# Designing a nanobody against beta-hydroxyacyl-ACP dehydratase

The target is beta-hydroxyacyl-ACP dehydratase from Micromonosporaceae.

Target sequence: MTFASPLATPVTLLHSDGASVAARVRLDHGDPAFTGHYPGFPVLPGVLAVEYAGAALRAARPEGAWELRGIGNARFRRPIRPGDVLTIDLDLTEAGDGLAVRAKLATEDGPAADLRLDYADGRA

Starting nanobody, numbered sequentially along the chain: QVQLQESGGGLVQAGGSLRLSCAVSGITISDYQLYWYRQAPGKQRELVAIIFQEDIPEYADSAKGRFTISRDNTKNTVYLQMDNLKPEDTAVYYCNAEQISVNYWGQGTQVTVSS

Predicted complex (target, then binder):
Amino acid sequence: MTFASPLATPVTLLHSDGASVAARVRLDHGDPAFTGHYPGFPVLPGVLAVEYAGAALRAARPEGAWELRGIGNARFRRPIRPGDVLTIDLDLTEAGDGLAVRAKLATEDGPAADLRLDYADGRA
Amino acid sequence: QVQLQESGGGLVQAGGSLRLSCAVSGITISDYQLYWYRQAPGKQRELVAIIFQEDIPEYADSAKGRFTISRDNTKNTVYLQMDNLKPEDTAVYYCNAEQISVNYWGQGTQVTVSS
């Protein structure tokens, strides 16, 4: 059984090779991710930024059942807002029986988040 | 070992100003999103202001135009300048440092605005 994605909008995969992934998604003004976060200044919650990085990984590497094992670091440089086009660039490194991912998220205004994530393949 | 220490609260008359400080140790504030929250008696804690790592501030509607969040990374300190204070601003004010689901909270500082 698969867990339903909390993301309202799927990412579009732009490029994928063995070590690099590029994806994007347009965040609609009505996206439920912004409901209650926060009144008067809607911004994407940090946990959903992590979920978007995972969505890009799964789009690029659909053969794995990638499970987030840990978050090594997260920097949120600027707000990600309704209407933004979010670009997602991943650098992938094999790490034992898992995958180390450095995710860089950006909007039209520039870099928005830099995340270091560790995944395991749940089927392995 | 992570500590957030608020100061600068107190009693002030309506229309007055206060500057809150939050001195942080055990983490480097440039790595975190930084918040001010407040909680009045009998009410839920509410967000007042947030500052992102590129020093981009966001404010709750109740704070816009009156409050200014800022930080000094060299002093590892977060500030809230509060101007034109109103009785409804009376609350305990908390600073918060957040990275994903990890949160560190201060003990709070009381702000009381009398008419």

All structures and binding effects here are computed, and only experiments could confirm them.

## Mutant 1

Q: The binder's Q33, in CDR1, rests against target F76, while its E58, in CDR2, touches target F41 and forms a salt bridge with R81. What does Q33->L + E58->L do?

A: The predicted effect is positive, and this becomes the template, the design that later mutations build on. L33 still meets F76, and L58 trades the salt bridge for contact with target P79 alongside F41. Binder I50 and A60 gain contacts with target Y38 and F41, respectively. Leucine plausibly suits these nonpolar rings, though neither mutation can be credited alone.

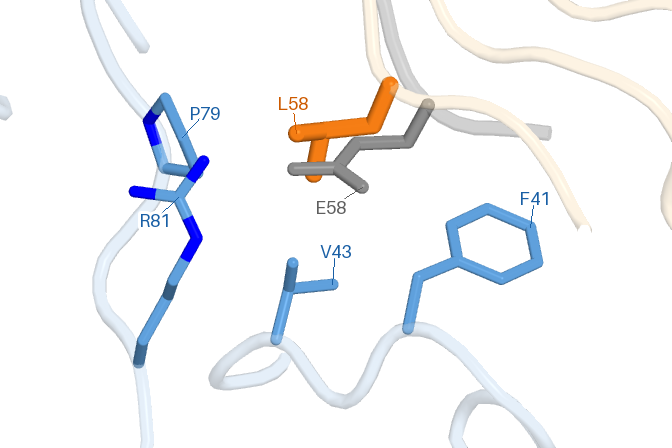
E58->L beside target F41, V43, P79 and R81, with the old side chain gray, the new one orange and target residues blue. Throughout, dashed lines are the polar contacts of just the one model drawn; the discussion ignores those that don't recur across predictions.

## Mutant 2

Q: Binder F52, in CDR2, lies against the target stretch F76, R77, R78 and P79. How does F52->Y fare?

A: The predicted effect is neutral, so the template stands. Tyrosine keeps the same partners, suggesting that the ring does the work.

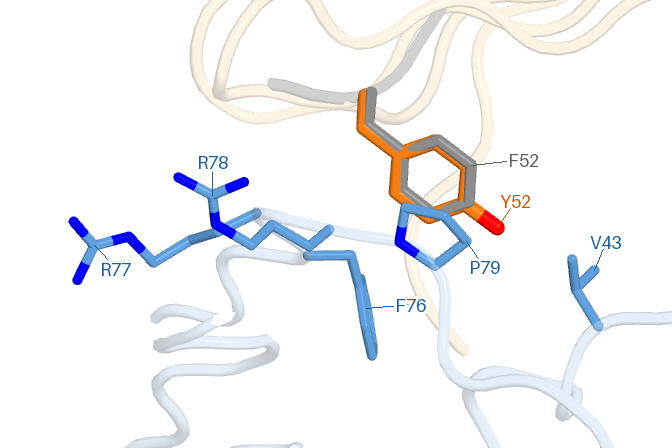
F52->Y with target V43 and F76 through P79.

## Mutant 3

Q: Binder L58 contacts target F41 and P79. What follows from L58->F?

A: Here the predicted effect is negative, and leucine stays. F58 touches F41 and R81 but misses P79, so a flat ring may fit less well than a branched side chain.

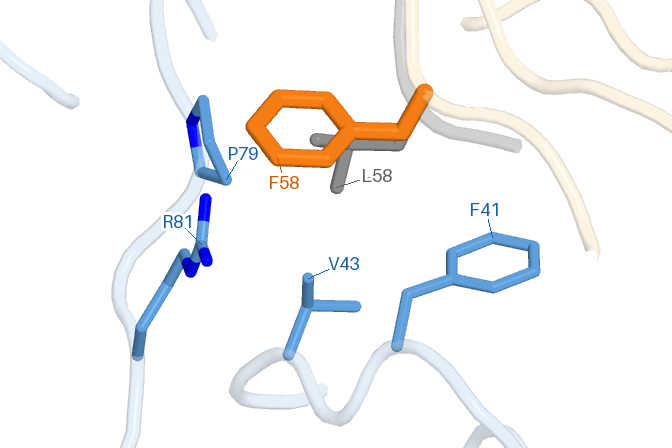
L58->F with target F41, V43, P79 and R81.

## Mutant 4

Q: F52->G removes the binder ring that lies along target F76 through P79. What happens?

A: The predicted effect is strongly negative, and F52 is retained. No reliable binding arrangement emerges. With no side chain, glycine presumably leaves a central part of the interface unsupported.

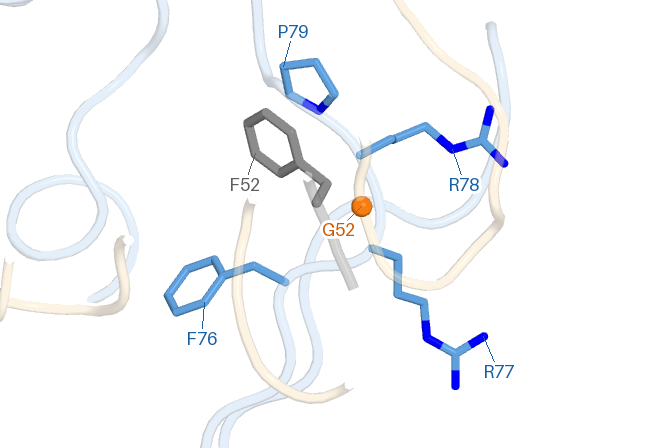
F52->G with target F76 through P79.

## Mutant 5

Q: Binder L33 sits against target F76. What about L33->E?

A: The template is kept, as the predicted effect is negative. E33 still touches F76, and binder I100 gains target G46, but binder Q53 loses its hydrogen bonds to the F76 backbone. A charge beside this nonpolar ring may unsettle the neighboring contacts.

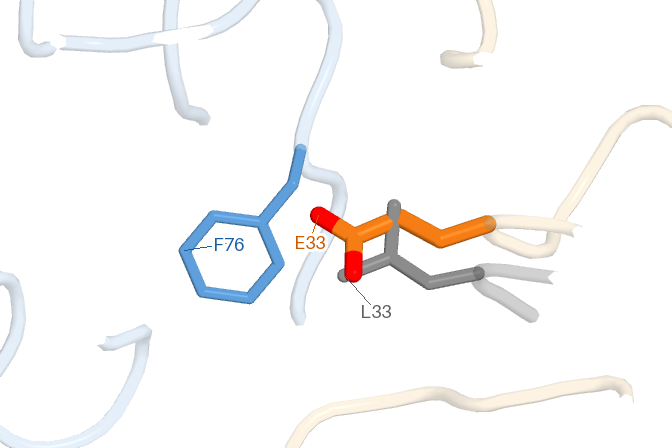
L33->E beside target F76.

## Mutant 6

Q: Binder Q53, in CDR2, leans on target R75 and F76 and hydrogen-bonds to the F76 backbone. What does Q53->S bring?

A: Its predicted effect is positive, giving a new template. Serine gives up packing against F76 but keeps the hydrogen bonds and the R75 contact. In the binder's CDR3, Q99 now rests on target A74 and bonds to its backbone, while I100 reaches target G46. The smaller side chain may let the binder settle closer to this target strand.

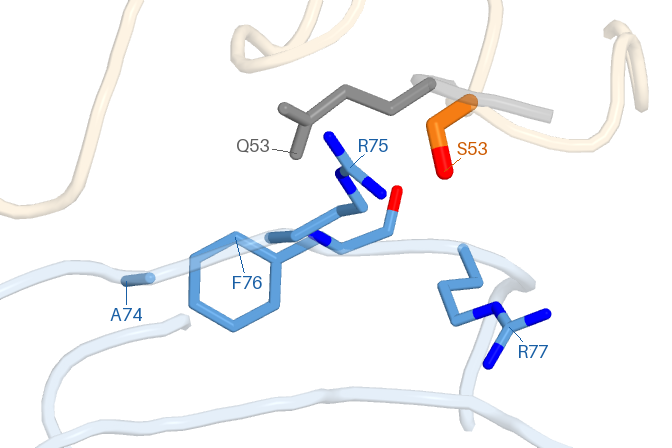
Q53->S with target A74 through R77.

## Mutant 7

Q: Binder I100 touches target G46, I71, A74 and F76. How does I100->V compare?

A: With a neutral predicted effect, isoleucine stays. Valine keeps I71 and F76, exchanging G46 and A74 for the target's helical V47 and V50. Binder Y37 also hydrogen-bonds to target Y38. This greasy patch seems to accept either branched hydrocarbon.

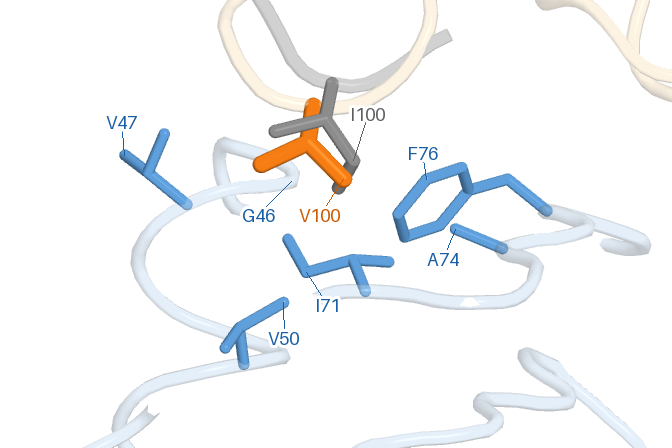
I100->V with target G46, V47, V50, I71, A74 and F76.

## Mutant 8

Q: Binder S101, in CDR3, only grazes target V47. What comes of S101->M?

A: The predicted effect is neutral, and serine remains. Methionine also just brushes V47, so its length apparently buys little. Binder Y37 gains a hydrogen bond to target Y38 and binder I100 reaches target V50, without evident benefit.

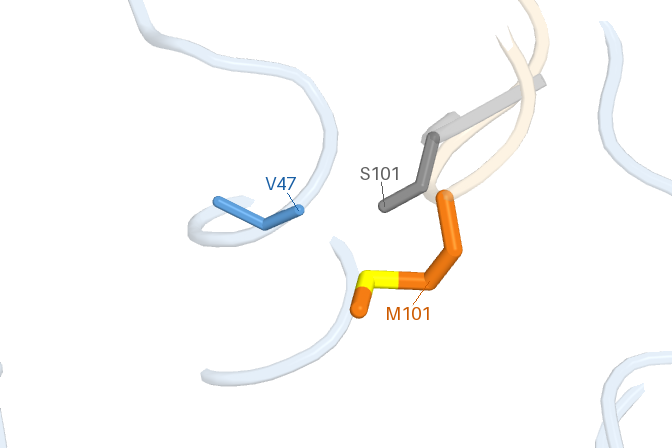
S101->M near target V47.

## Mutant 9

Q: Binder F52 covers target F76 through P79. Binder E54, also in CDR2, touches target R77 and R78, holding R77 by a salt bridge and a backbone hydrogen bond. What does F52->E + E54->W do?

A: This pair has a strongly negative predicted effect and is dropped. The complex cannot be modelled with confidence. Losing the ring could suffice, as mutant 4 suggests, so tryptophan's share is unknown.

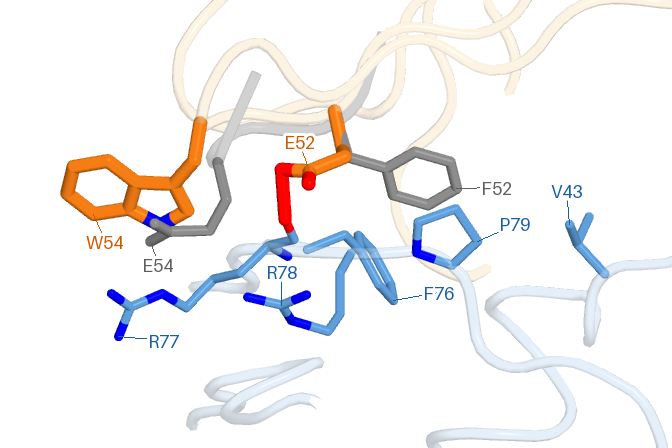
F52->E + E54->W with target V43 and F76 through P79.

## Mutant 10

Q: Binder D31, in CDR1, forms a salt bridge with target R75. Binder S53 touches that arginine and bonds to the target's F76 backbone. How does D31->H + S53->K fare?

A: The predicted effect is strongly negative, leaving the template unchanged. H31 loses the salt bridge and merely skims target A74. K53 lies against target R75 and R77, its positive charge close to R75, and only its backbone still bonds to F76. Repulsion is a plausible cause, though the mutations are not separated.

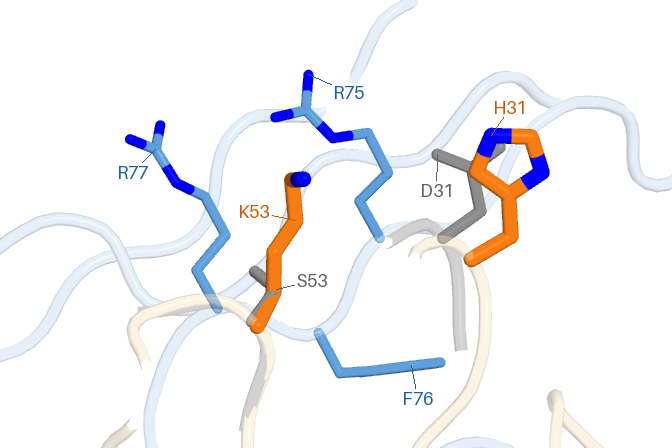
S53->K + D31->H with target R75, F76 and R77.

## Mutant 11

Q: Binder Y35, in CDR1, packs against target Y38. What is the result of Y35->K?

A: Lysine enters the template, because the predicted effect is positive. K35 hydrogen-bonds to Y38, and binder I100 gains target V50. A flexible hydrogen-bond donor may suit this tyrosine better than another bulky ring does.

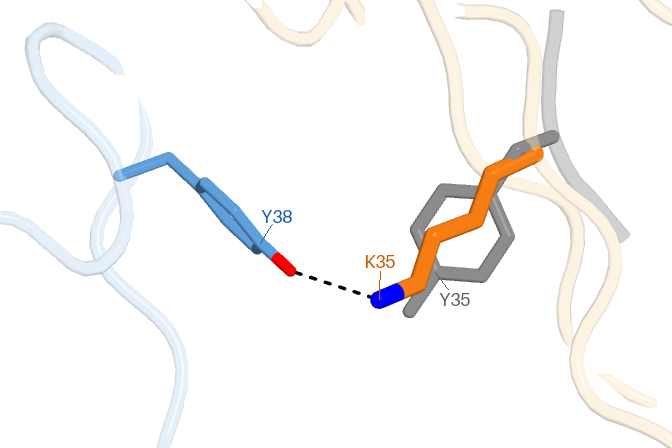
Y35->K beside target Y38.

## Mutant 12

Q: Binder L58 still meets target F41 and P79. What does L58->Y do?

A: The predicted effect is negative, so leucine remains. Y58 keeps F41 and hydrogen-bonds to target R81, and binder E98 bonds to target Y38. Like phenylalanine, however, tyrosine misses P79, and the new bonds apparently do not compensate.

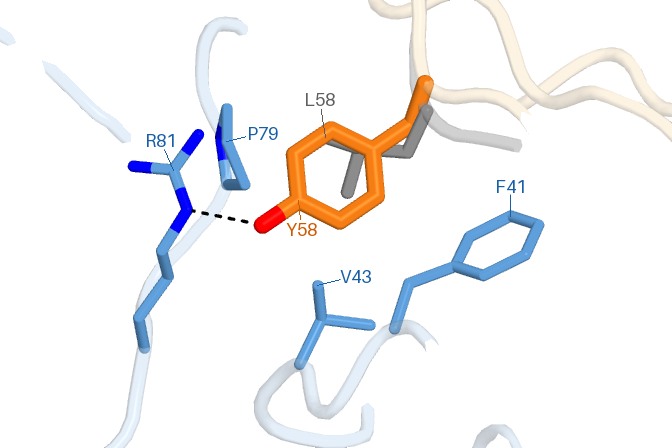
L58->Y with target F41, V43, P79 and R81.

## Mutant 13

Q: Binder S53 engages target R75 and F76, and binder L58 meets F41 and P79. Binder Q99 holds target A74, while binder I100 touches V50, I71, A74 and F76. What follows from S53->Q + L58->E + Q99->G + I100->V?

A: Together they have a strongly negative predicted effect, and none is kept. Q53 regains packing on F76, and E58 trades P79 for the R81 salt bridge. G99 has no lasting contact, and V100 retains only I71 and F76. Binder F52 also loses target F76, and binder A60 loses target F41. The loss of packing probably matters, but no single mutation can be blamed.

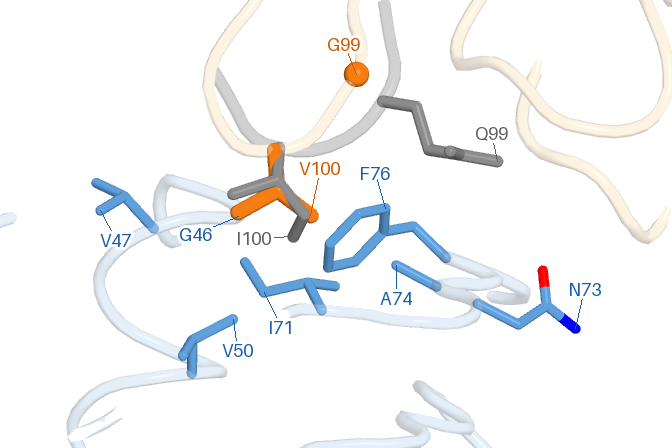
I100->V + Q99->G with target G46, V47, V50, I71, N73, A74 and F76.

## Mutant 14

Q: Binder D31 pairs with target R75. In CDR2, I56 contacts target R78 and P79, and Y59 grazes target F41. Binder I100 meets target V50, I71, A74 and F76. What about D31->E + I56->L + Y59->F + I100->T?

A: The template stands, since the predicted effect is strongly negative. E31 loses the salt bridge and just brushes A74, L56 loses P79, and F59 still grazes F41. T100 keeps only I71 and F76. Its hydroxyl may be unwelcome in that nonpolar patch, but the causes remain entangled.

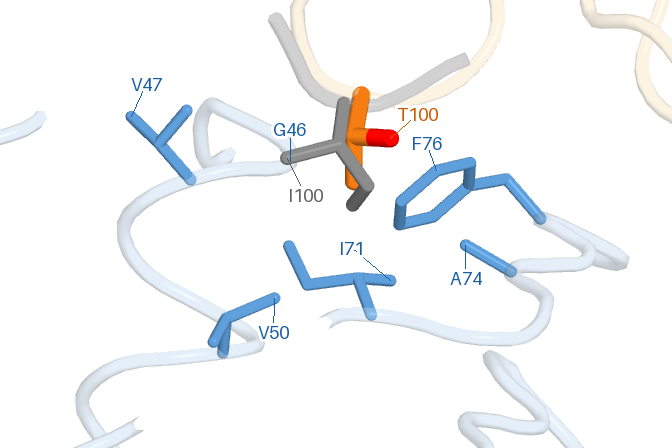
I100->T with target G46, V47, V50, I71, A74 and F76.

## Mutant 15

Q: Binder I29, in CDR1, and S101 have no stable target contacts. Binder E54 holds target R77 and touches R78, and binder I100 meets target V50, I71, A74 and F76. How does I29->V + E54->D + I100->V + S101->F fare?

A: The predicted effect is positive, and all four join the template. V29 stays out of contact. D54 lets go of R78 but preserves the interactions with R77. V100 exchanges A74 for target V47, and F101 settles against V47 and I71. Fuller coverage of this hydrophobic patch is a plausible explanation, although phenylalanine is never tested alone.

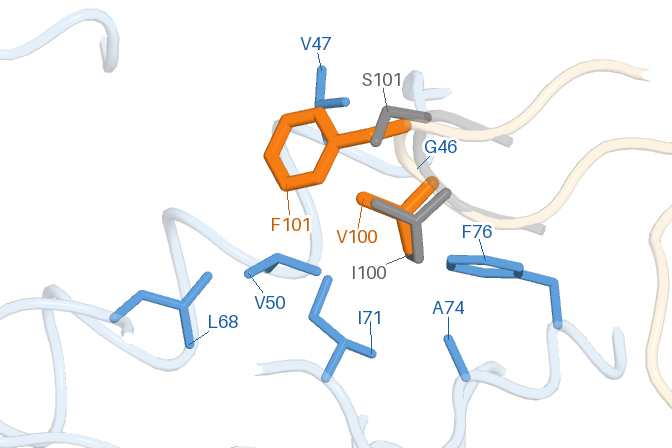
I100->V + S101->F with target G46, V47, V50, L68, I71, A74 and F76.

## Mutant 16

Q: Binder D31 forms a salt bridge with target R75. What does D31->Q do?

A: Its predicted effect is neutral, and aspartate stays. Q31 only brushes target N73, A74 and R75. The salt bridge thus seems dispensable in this template, which cautions against blaming its loss for the results of mutants 10 and 14.

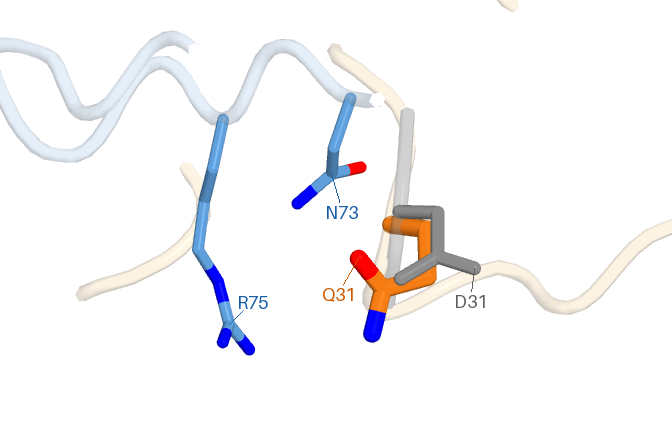
D31->Q with target N73 and R75.

## Mutant 17

Q: Binder L58 rests on target F41 and P79. What happens with L58->P?

A: The predicted effect is negative, and leucine is retained. P58 makes no lasting contact. Binder I50 loses target Y38 and binder I56 loses target P79, although binder Y37 gains a hydrogen bond to Y38. Proline is probably too short to reach, and it may distort the local backbone.

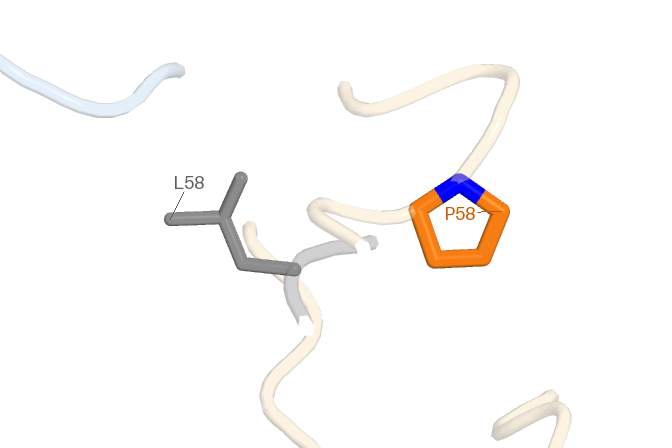
L58->P with the old binder overlaid on the new pose and no target residue near enough to draw.

## What this target wants

The best design overall is mutant 15, which carries I29->V + Q33->L + Y35->K + Q53->S + E54->D + E58->L + I100->V + S101->F. Its interface is modelled with confidence, and its predicted effect relative to the start is strongly positive.

Final sequence: QVQLQESGGGLVQAGGSLRLSCAVSGITVSDYLLKWYRQAPGKQRELVAIIFSDDIPLYADSAKGRFTISRDNTKNTVYLQMDNLKPEDTAVYYCNAEQVFVNYWGQGTQVTVSS

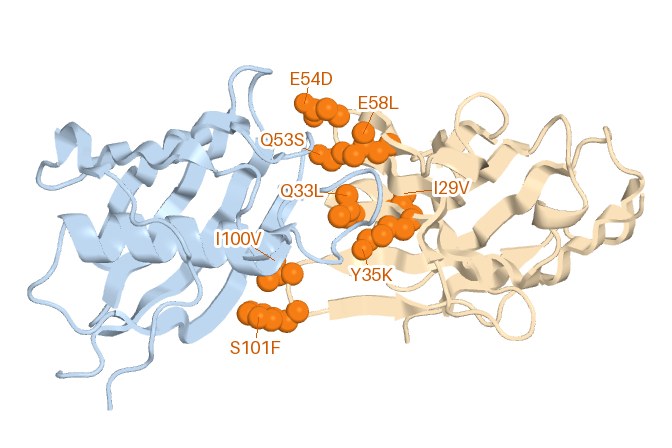
The final complex, with the target pale blue, the binder pale orange and side chains that differ from the start as orange spheres.

Along target R75 through P79, the predictions favor an aromatic ring at binder position 52, either phenylalanine or tyrosine. Beside it they favor a small serine at 53, bonded to the target's F76 backbone, and are compatible with either acid at 54, paired with target R77. Binder I56 covers target R78 and P79, while position 31 tolerates aspartate or glutamine.

Around target Y38 and F41, they favor lysine at binder position 35 and leucine at 58, which also reaches target P79. Binder L47, I50 and A60 supply further nonpolar contact. On the patch formed by target V47, V50, I71 and F76, they favor isoleucine or valine at binder position 100, accompanied in the best design by F101.

The predictions argue against removing the binder's ring at 52, placing glutamate at 33, or replacing leucine at 58 with an aromatic residue or proline. Lysine at 53, glycine at 99 and threonine at 100 are also suspect, though each appears only alongside other mutations.